The site on this target, an AbiEii/AbiGii toxin family nucleotidyl transferase from Curtobacterium, posed a problem of mixed chemistry. A binder had to meet an exposed strand near the N-terminus along with helices and loops where hydrophobic side chains lay among charged ones, and covering the first kind risked stripping water from the second.

Target sequence: MPAPEYVMVAIEQQIADKVAAMMERSHGGDGRSSRAKDLVDLALIAQNLPCDAGLLRDALEVQITTRGLDPFVQVDASDSIQRTFATVAKKAPDLRITWQDAVALTNRMVGPVLTGAIAAGRWDPQWGAWR

Starting design, a 63-residue minibinder: MEKEITVTIYDEEYKFKLKEIKKKVDKDGEPIYYFDGYLIKEDKNGNERDIKLKFPLYAKIIE

The two are predicted to dock like this:
Amino acid sequence: MPAPEYVMVAIEQQIADKVAAMMERSHGGDGRSSRAKDLVDLALIAQNLPCDAGLLRDALEVQITTRGLDPFVQVDASDSIQRTFATVAKKAPDLRITWQDAVALTNRMVGPVLTGAIAAGRWDPQWGAWR
Amino acid sequence: MEKEITVTIYDEEYKFKLKEIKKKVDKDGEPIYYFDGYLIKEDKNGNERDIKLKFPLYAKIIE
Repeated sequence: MPAPEYVMVAIEQQIADKVAAMMERSHGGDGRSSRAKDLVDLALIAQNLPCDAGLLRDALEVQITTRGLDPFVQVDASDSIQRTFATVAKKAPDLRITWQDAVALTNRMVGPVLTGAIAAGRWDPQWGAWR
Repeated sequence: MEKEITVTIYDEEYKFKLKEIKKKVDKDGEPIYYFDGYLIKEDKNGNERDIKLKFPLYAKIIE
């Protein structure tokens, strides 16, 4: 029998899943469940791992469609995420930024793909920019 | 169960540490086994650090 193969879930799929989870309308204003871990993860991904613009666009479109999300051109943080981010981020000591900075970094990565300003290219986590 | 793997992402190699084995079933009812992976990165002094960034790595058994 052949040995098992290890297959990593594509980083673009992981980004899209976390963005969609943050943007789901849960419903009840500040009663939304906390997604601060997803924002921490998105900021860490943006700081450490590359991704492809085309694949990210495709993954985001799938998640928006599958979850029935209203269209958006940027990610925002719910009041629940804003209140809990610092506590959750303490468990990721390599991330030394505020929730505002994490949202801004995440949007520097996903915003251009969401608007179509970037259709092709590679996210460079070292520079925090698309190349 | 702590095991290192190397994953190539867009022409660069990244090391991940595997922590947990998880099982799920695909849409055809076939089992898929996967691991949570933590990214290992070297700091400026060459010391390894585990960045707490978990996402699944799948083990797929093909028969």

All structures here were computer predictions, and the outcomes came from evaluating their interfaces, with nothing measured.

At the start, the binder's last strand paired with the backbone of target Glu5 and Val7. Binder Leu53 and Phe55 lay against the helices, and binder Tyr10 reached the loop around target Pro50. Each mutant was made from the current lead, initially the starting design, and compared with it. Changed positions below are the binder's, and the residues they touch are the target's.

## Mutant 1: Tyr10Phe, Ile61Leu

Tyr10 hydrogen-bonded to target Glu12 and lay against Pro50, Cys51, Asp52 and Arg122, while Ile61 had no steady partner. The mutant ranked about level with the start and was set aside. Phe10 kept the packing without the hydrogen bond, and Leu61 only grazed Glu5. The hydroxyl appeared dispensable.

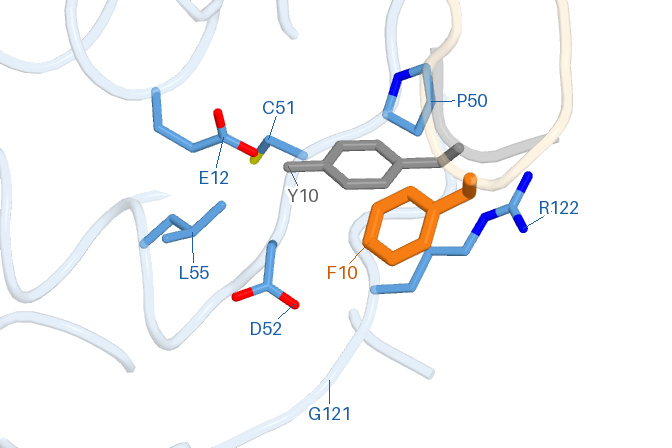
Tyr10Phe near Glu12, Pro50 and Arg122, with the old side chain gray, the new one orange and target residues blue. In every panel, a dashed line is a polar contact in that particular model; the text goes by what most predictions agree on, which may be fewer bonds.

## Mutant 2: Ile5Val, Tyr10Ser, Lys54Leu, Lys60Tyr

Ile5 and Lys54 made no lasting contact, Tyr10 sat as before, and the Lys60 backbone paired with target Glu5. This combination ranked higher and became the current lead.

The pose shifted. Leu54 packed against Lys91 and Ala92 and made a backbone hydrogen bond to Lys37. Ser10 touched Pro50 and Cys51 and made a backbone hydrogen bond to Arg122, Tyr60 paired with Met8, and Val5 stayed clear. Binder Glu12 also gained a salt bridge to Arg122. The new hydrophobic contact at 54 may have helped, but no change was isolated.

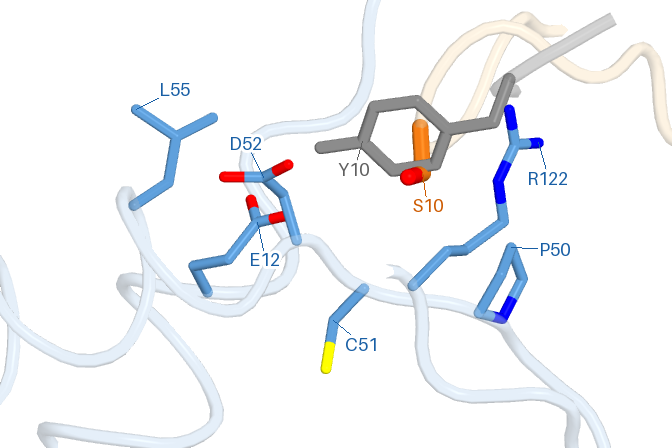
Tyr10Ser beside target Pro50, Cys51 and Arg122.

## Mutant 3: Leu39Asp, Tyr60Phe

Leu39 rested on target Asn48 and Leu49, and Tyr60 shared backbone hydrogen bonding with Met8. The pair ranked far lower and was dropped. No reliable pose emerged. Phenylalanine can make the same backbone bonds as tyrosine, so a carboxylate placed against Leu49 was the likelier cause.

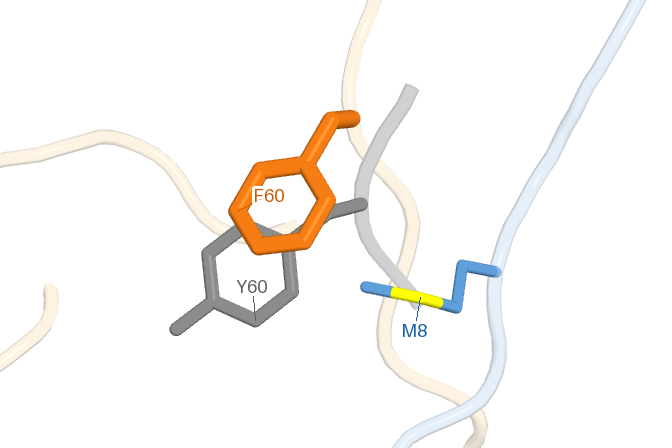
Tyr60Phe near target Met8, with the mutant laid onto the earlier design's pose.

## Mutant 4: Arg49Gly, Lys52Arg

Arg49 lay near the like charge of target Arg96, and Lys52 brushed Leu44, Lys91, Ala92 and Asp94. Ranking lower, this mutant was not kept. Gly49 had no stable contact, and Arg52 remained peripheral. Removing a possible repulsion was not enough, perhaps because glycine loosened the binder's strand.

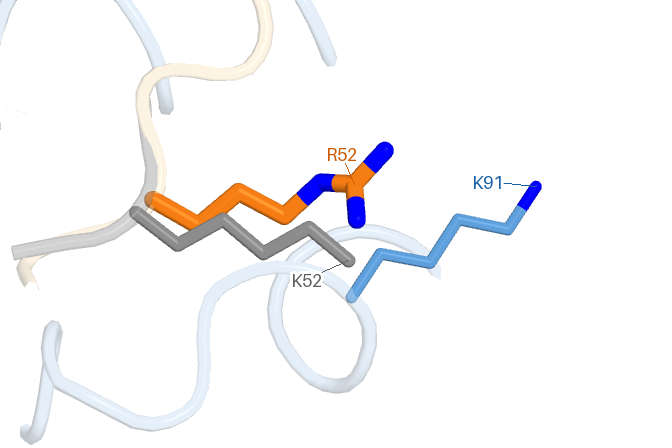
Lys52Arg next to target Lys91.

## Mutant 5: Lys52Glu, Ile61Met

Lys52 had only those light contacts, and Ile61 touched target Pro4. The ranking held steady, and the current lead stayed. Glu52 skimmed Leu44, and Met61 still met Pro4. Tolerance of a reversed charge suggested that position 52 contributed little.

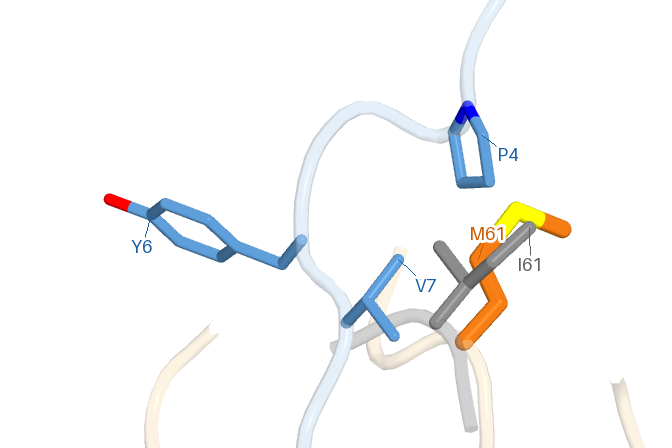
Ile61Met near target Pro4, Tyr6 and Val7.

## Mutant 6: Leu57Thr, Ala59Glu

Both positions faced the target's N-terminal strand, Leu57 against Val9 and Ala59 against Val7 and Val9. The result ranked lower and was discarded. Thr57 touched Met8, while Glu59 hardly reached Glu5 and Tyr6. Polar side chains probably suited this hydrophobic stretch poorly, and Glu59 brought a negative charge toward Glu5.

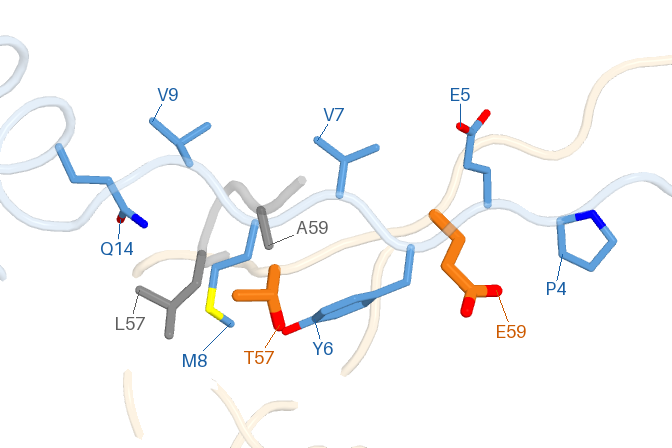
Leu57Thr and Ala59Glu along target Glu5 to Val9.

## Mutant 7: Ser10Leu, Tyr58His

Ser10 contacted target Pro50, Cys51 and Arg122. Tyr58 packed against Gln14 and made a backbone hydrogen bond to it. This mutant ranked much like the current lead and did not replace it. Leu10 added packing on Asp52 and Arg122, and His58 kept the Gln14 contacts and paired with Ala10. Extra bulk at 10 seemed to offer little.

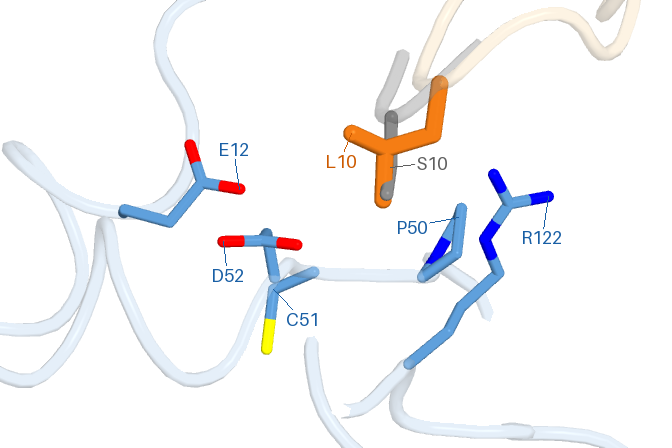
Ser10Leu among target Pro50, Cys51, Asp52 and Arg122.

## Mutant 8: Ser10Gly, Ile62Lys

Ser10 sat as before, and Ile62 covered target Tyr6, Val7 and Met8. There was no real movement in rank, so neither change was kept. Gly10 and Lys62 made only faint contacts, but binder Ile9 gained a backbone hydrogen bond to Arg122, which may have compensated.

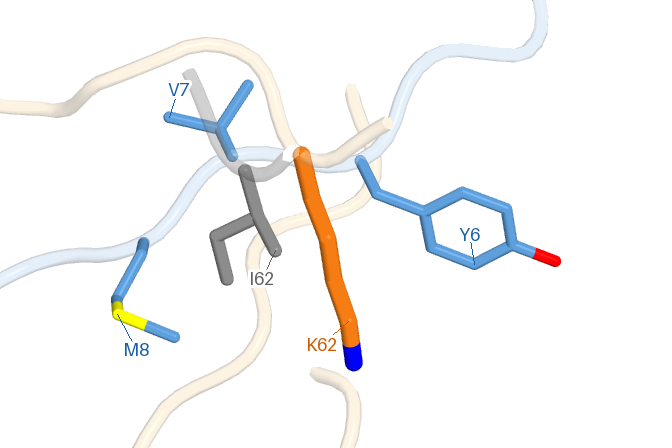
Ile62Lys beside target Tyr6, Val7 and Met8.

## Mutant 9: Asp43Leu, Ile62Val

Asp43 had no steady target contact, and Ile62 lay on the N-terminal strand. The mutant ranked on a par with the current lead, which stood. Leu43 found no partner either. Val62 traded packing for backbone pairing with Tyr6, apparently an even exchange.

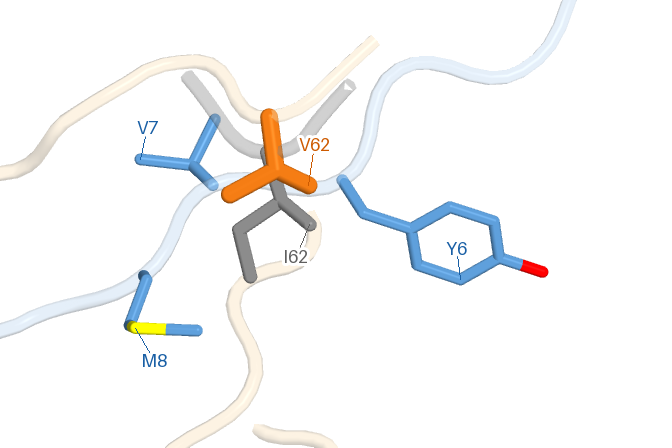
Ile62Val by target Tyr6, Val7 and Met8.

## Mutant 10: Leu39Gln, Ile62Ala

Leu39 packed against target Asn48 and Leu49, and Ile62 against Tyr6 through Met8. These changes ranked lower and were left behind. Gln39 hydrogen-bonded to the Asn48 backbone but no longer covered Leu49, and Ala62 paired with and touched Glu5. Since position 62 had tolerated lysine and valine, the lost leucine was the stronger suspect.

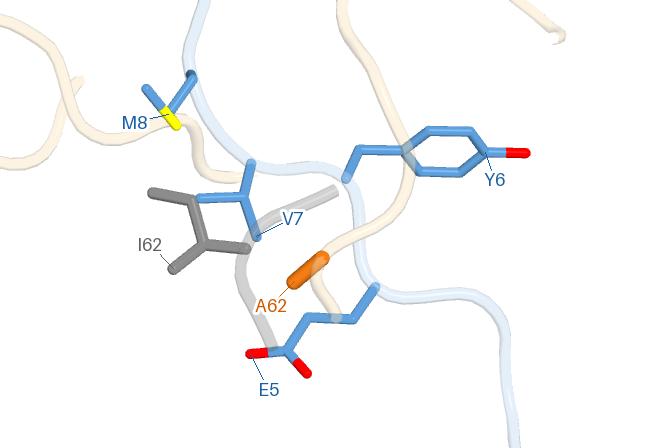
Ile62Ala near target Glu5 to Met8.

## Mutant 11: Glu4Ile, Thr6Ile

Neither Glu4 nor Thr6, in the binder's first strand, touched the target consistently. The mutant ranked higher and took over as the current lead. Ile4 remained out of contact, and Ile6 just grazed Pro4, Glu5 and Val7. The contacts did not explain the gain, though isoleucine favors strands and may have steadied this one.

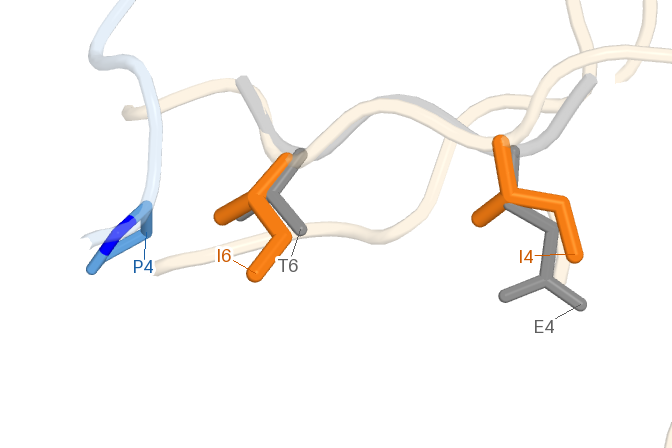
Thr6Ile and Glu4Ile, with target Pro4.

## Mutant 12: Phe55Asp, Tyr58Leu

Phe55 lay against target Lys18, Asp41 and Ile45, while Tyr58 paired with Ala10 and contacted Gln14. A lower ranking followed, and the current lead remained.

In a shifted pose, Asp55 formed salt bridges to Lys18 and Lys37 but sat close to Asp38 and Asp41. Leu58 paired with Val9 and kept a backbone hydrogen bond to Gln14. The salt bridges probably could not offset the neighboring negative charges and the lost ring packing.

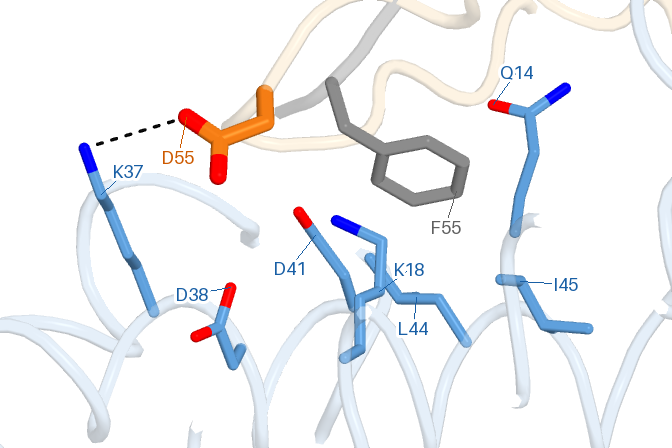
Phe55Asp among target Lys18, Lys37, Asp38, Asp41 and Ile45.

## Mutant 13: Leu39His, Ile51Lys

Leu39 touched target Leu49, and Ile51 touched Asp94. This mutant ranked far lower and was abandoned. It gave no trustworthy pose to inspect. Lysine might have paired with Asp94, but losing two hydrophobic side chains at once presumably mattered more.

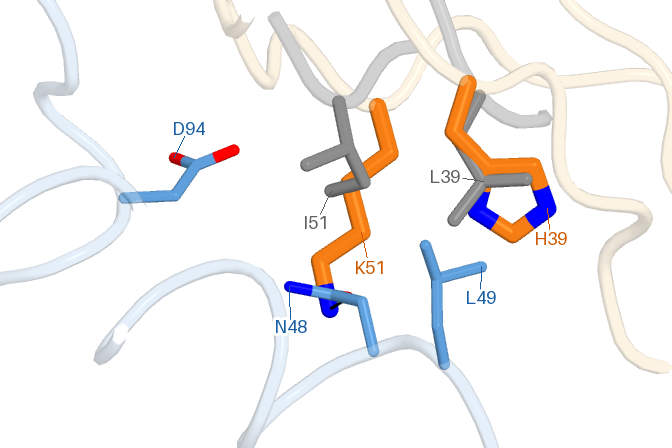
Ile51Lys and Leu39His near target Asn48, Leu49 and Asp94.

## Mutant 14: Arg49Lys, Ile62Val

Arg49 by now formed a salt bridge with target Asp94, still near Arg96, and Ile62 packed against Met8. Together the changes ranked higher, giving a new current lead.

Lys49 kept the same charged neighbors. Val62 paired with the Glu5 backbone and touched Glu5 and Val7, while binder Thr8 lost its pairing with Val7 and Val9. Ile62Val had made no evident difference in mutant 9, so any benefit may have depended on Lys49 or on the isoleucines added since.

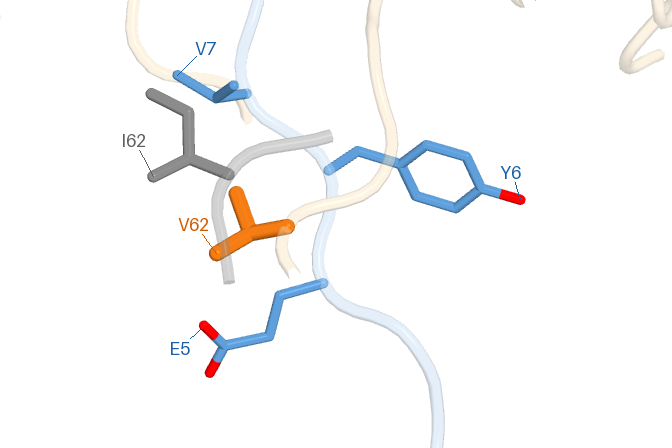
Ile62Val near target Glu5, Tyr6 and Val7, with the old binder laid onto the new pose.

## Mutant 15: Tyr58Pro, Ile61Lys

Tyr58 paired with target Val9 and packed against Val9 and Gln14, while Ile61 touched Pro4 and Tyr6. The mutant ranked higher, and both changes were carried forward. Pro58 preserved those contacts, Lys61 retained Tyr6, and binder Val62 also reached Tyr6. Proline can still accept a hydrogen bond through its carbonyl, and its rigidity may have helped hold the strand in place.

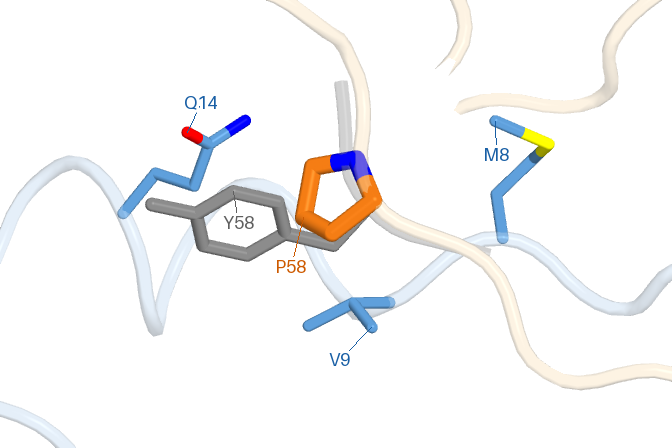
Tyr58Pro beside target Met8, Val9 and Gln14.

## Mutant 16: Glu12Val, Asp36Ser

Binder Glu12 packed against target Pro50 and Arg122 and formed a salt bridge with the latter. Asp36 had no regular partner. With a higher ranking, this became the current lead. Val12 touched only Pro50, and Ser36 stayed off the target. The salt bridge was apparently expendable, and a nonpolar side chain may have suited the proline better.

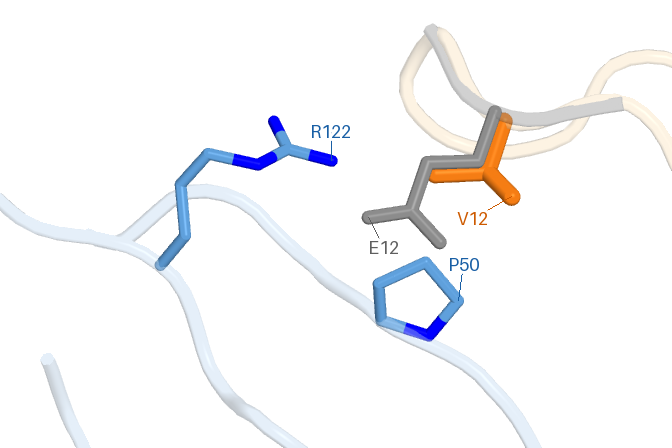
Glu12Val near target Pro50 and Arg122.

## Mutant 17: Glu2Asn, Asp11Gly, Tyr14His, Asp50Glu

Tyr14 lay on target Leu49 and Pro50. Asp11 brushed Arg122, Asp50 brushed Asp94, and Glu2 made no steady contact. The set ranked higher and was adopted as the current lead. His14 kept only Leu49, and the other three positions behaved as before. Nothing in these contacts accounted for the improvement.

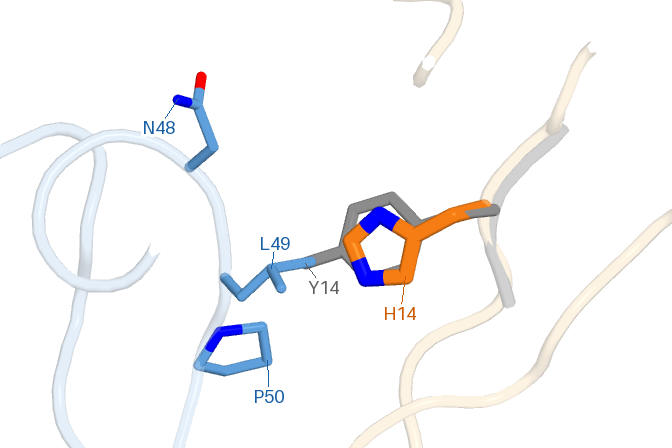
Tyr14His beside target Asn48, Leu49 and Pro50.

## Mutant 18: Thr8Tyr, Ile51Ser, Leu54Gln, Phe55Tyr

Thr8 grazed target Met8, and Ile51 lightly touched Leu44, Asn48 and Asp94. Leu54 packed against Lys91 and Ala92, with a backbone hydrogen bond to Lys37, and Phe55 covered Lys18, Asp41, Leu44 and Ile45. The mutant ranked far lower and was rejected.

Gln54 hydrogen-bonded to Asp94 and Tyr55 to Gln14, while Ser51 lost contact and Tyr8 stayed marginal. Binder Ser10 and Val12 left Pro50, and His14 left Leu49. The new polar bonds seemed poor compensation for that packing, though no single change could be blamed.

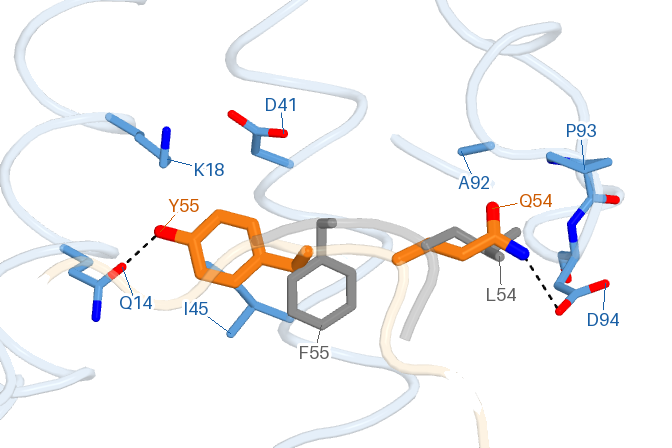
Phe55Tyr and Leu54Gln near target Gln14, Ile45, Ala92 and Asp94, with the old binder laid onto the new pose.

## Mutant 19: Ile51Glu, Lys52Gln

Ile51 sat lightly against target Leu44, Asn48 and Asp94, and Lys52 skimmed Leu44 and Lys91. This pair ranked far lower, leaving the current lead in place. Glu51 pressed against Leu44 and Asn48, close to the negative Asp94, while Gln52 behaved like the lysine. Position 52 had been tolerant in mutant 5, which pointed to Glu51. Positive, neutral and negative polar replacements at 51 had all accompanied large drops, suggesting a need for hydrophobicity.

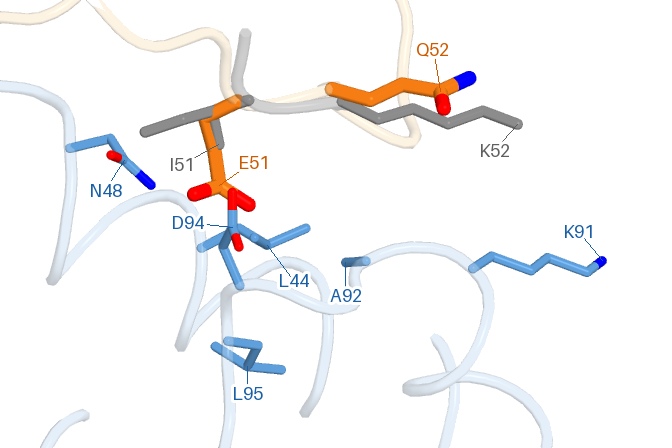
Ile51Glu and Lys52Gln near target Leu44, Asn48, Lys91 and Asp94.

## What the predictions favored

Mutant 17 was the best design overall. It ranked far higher than the start, and its interface was predicted with confidence.

Final sequence: MNKIVIVTISGVEHKFKLKEIKKKVDKDGEPIYYFSGYLIKEDKNGNEKEIKLLFPLPAYKVE

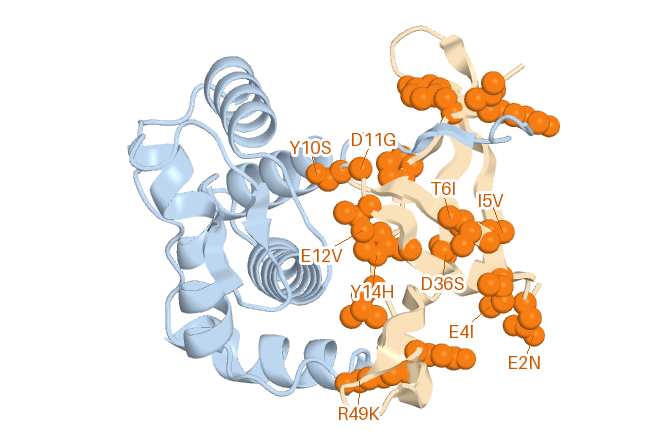
The final complex, with the target pale blue, the binder pale orange and side chains that differ from the start as orange spheres.

The predictions favored a binder strand running along target Glu5 to Val9, with backbone pairing from Pro58, Tyr60 and Val62 and nonpolar side chains at 57 and 59 against Met8 and Tyr6. On the helices, they favored phenylalanine at 55 over Leu44 and Ile45, and leucine at 54 against Lys91 and Ala92. Binder Leu39 covered target Leu49, Val12 met Pro50, and Lys49 supplied a positive charge beside Asp94. Isoleucine was preferred at 51 despite its light contacts. Positions 10, 52 and 61 accepted varied side chains.

Most of these preferences were inferred from changes made together. The patterns to avoid were polar or charged side chains at binder positions 39 and 51, carboxylates near target Glu5, Asp41 or Asp94, and new hydrogen bonds or salt bridges gained at the expense of hydrophobic packing.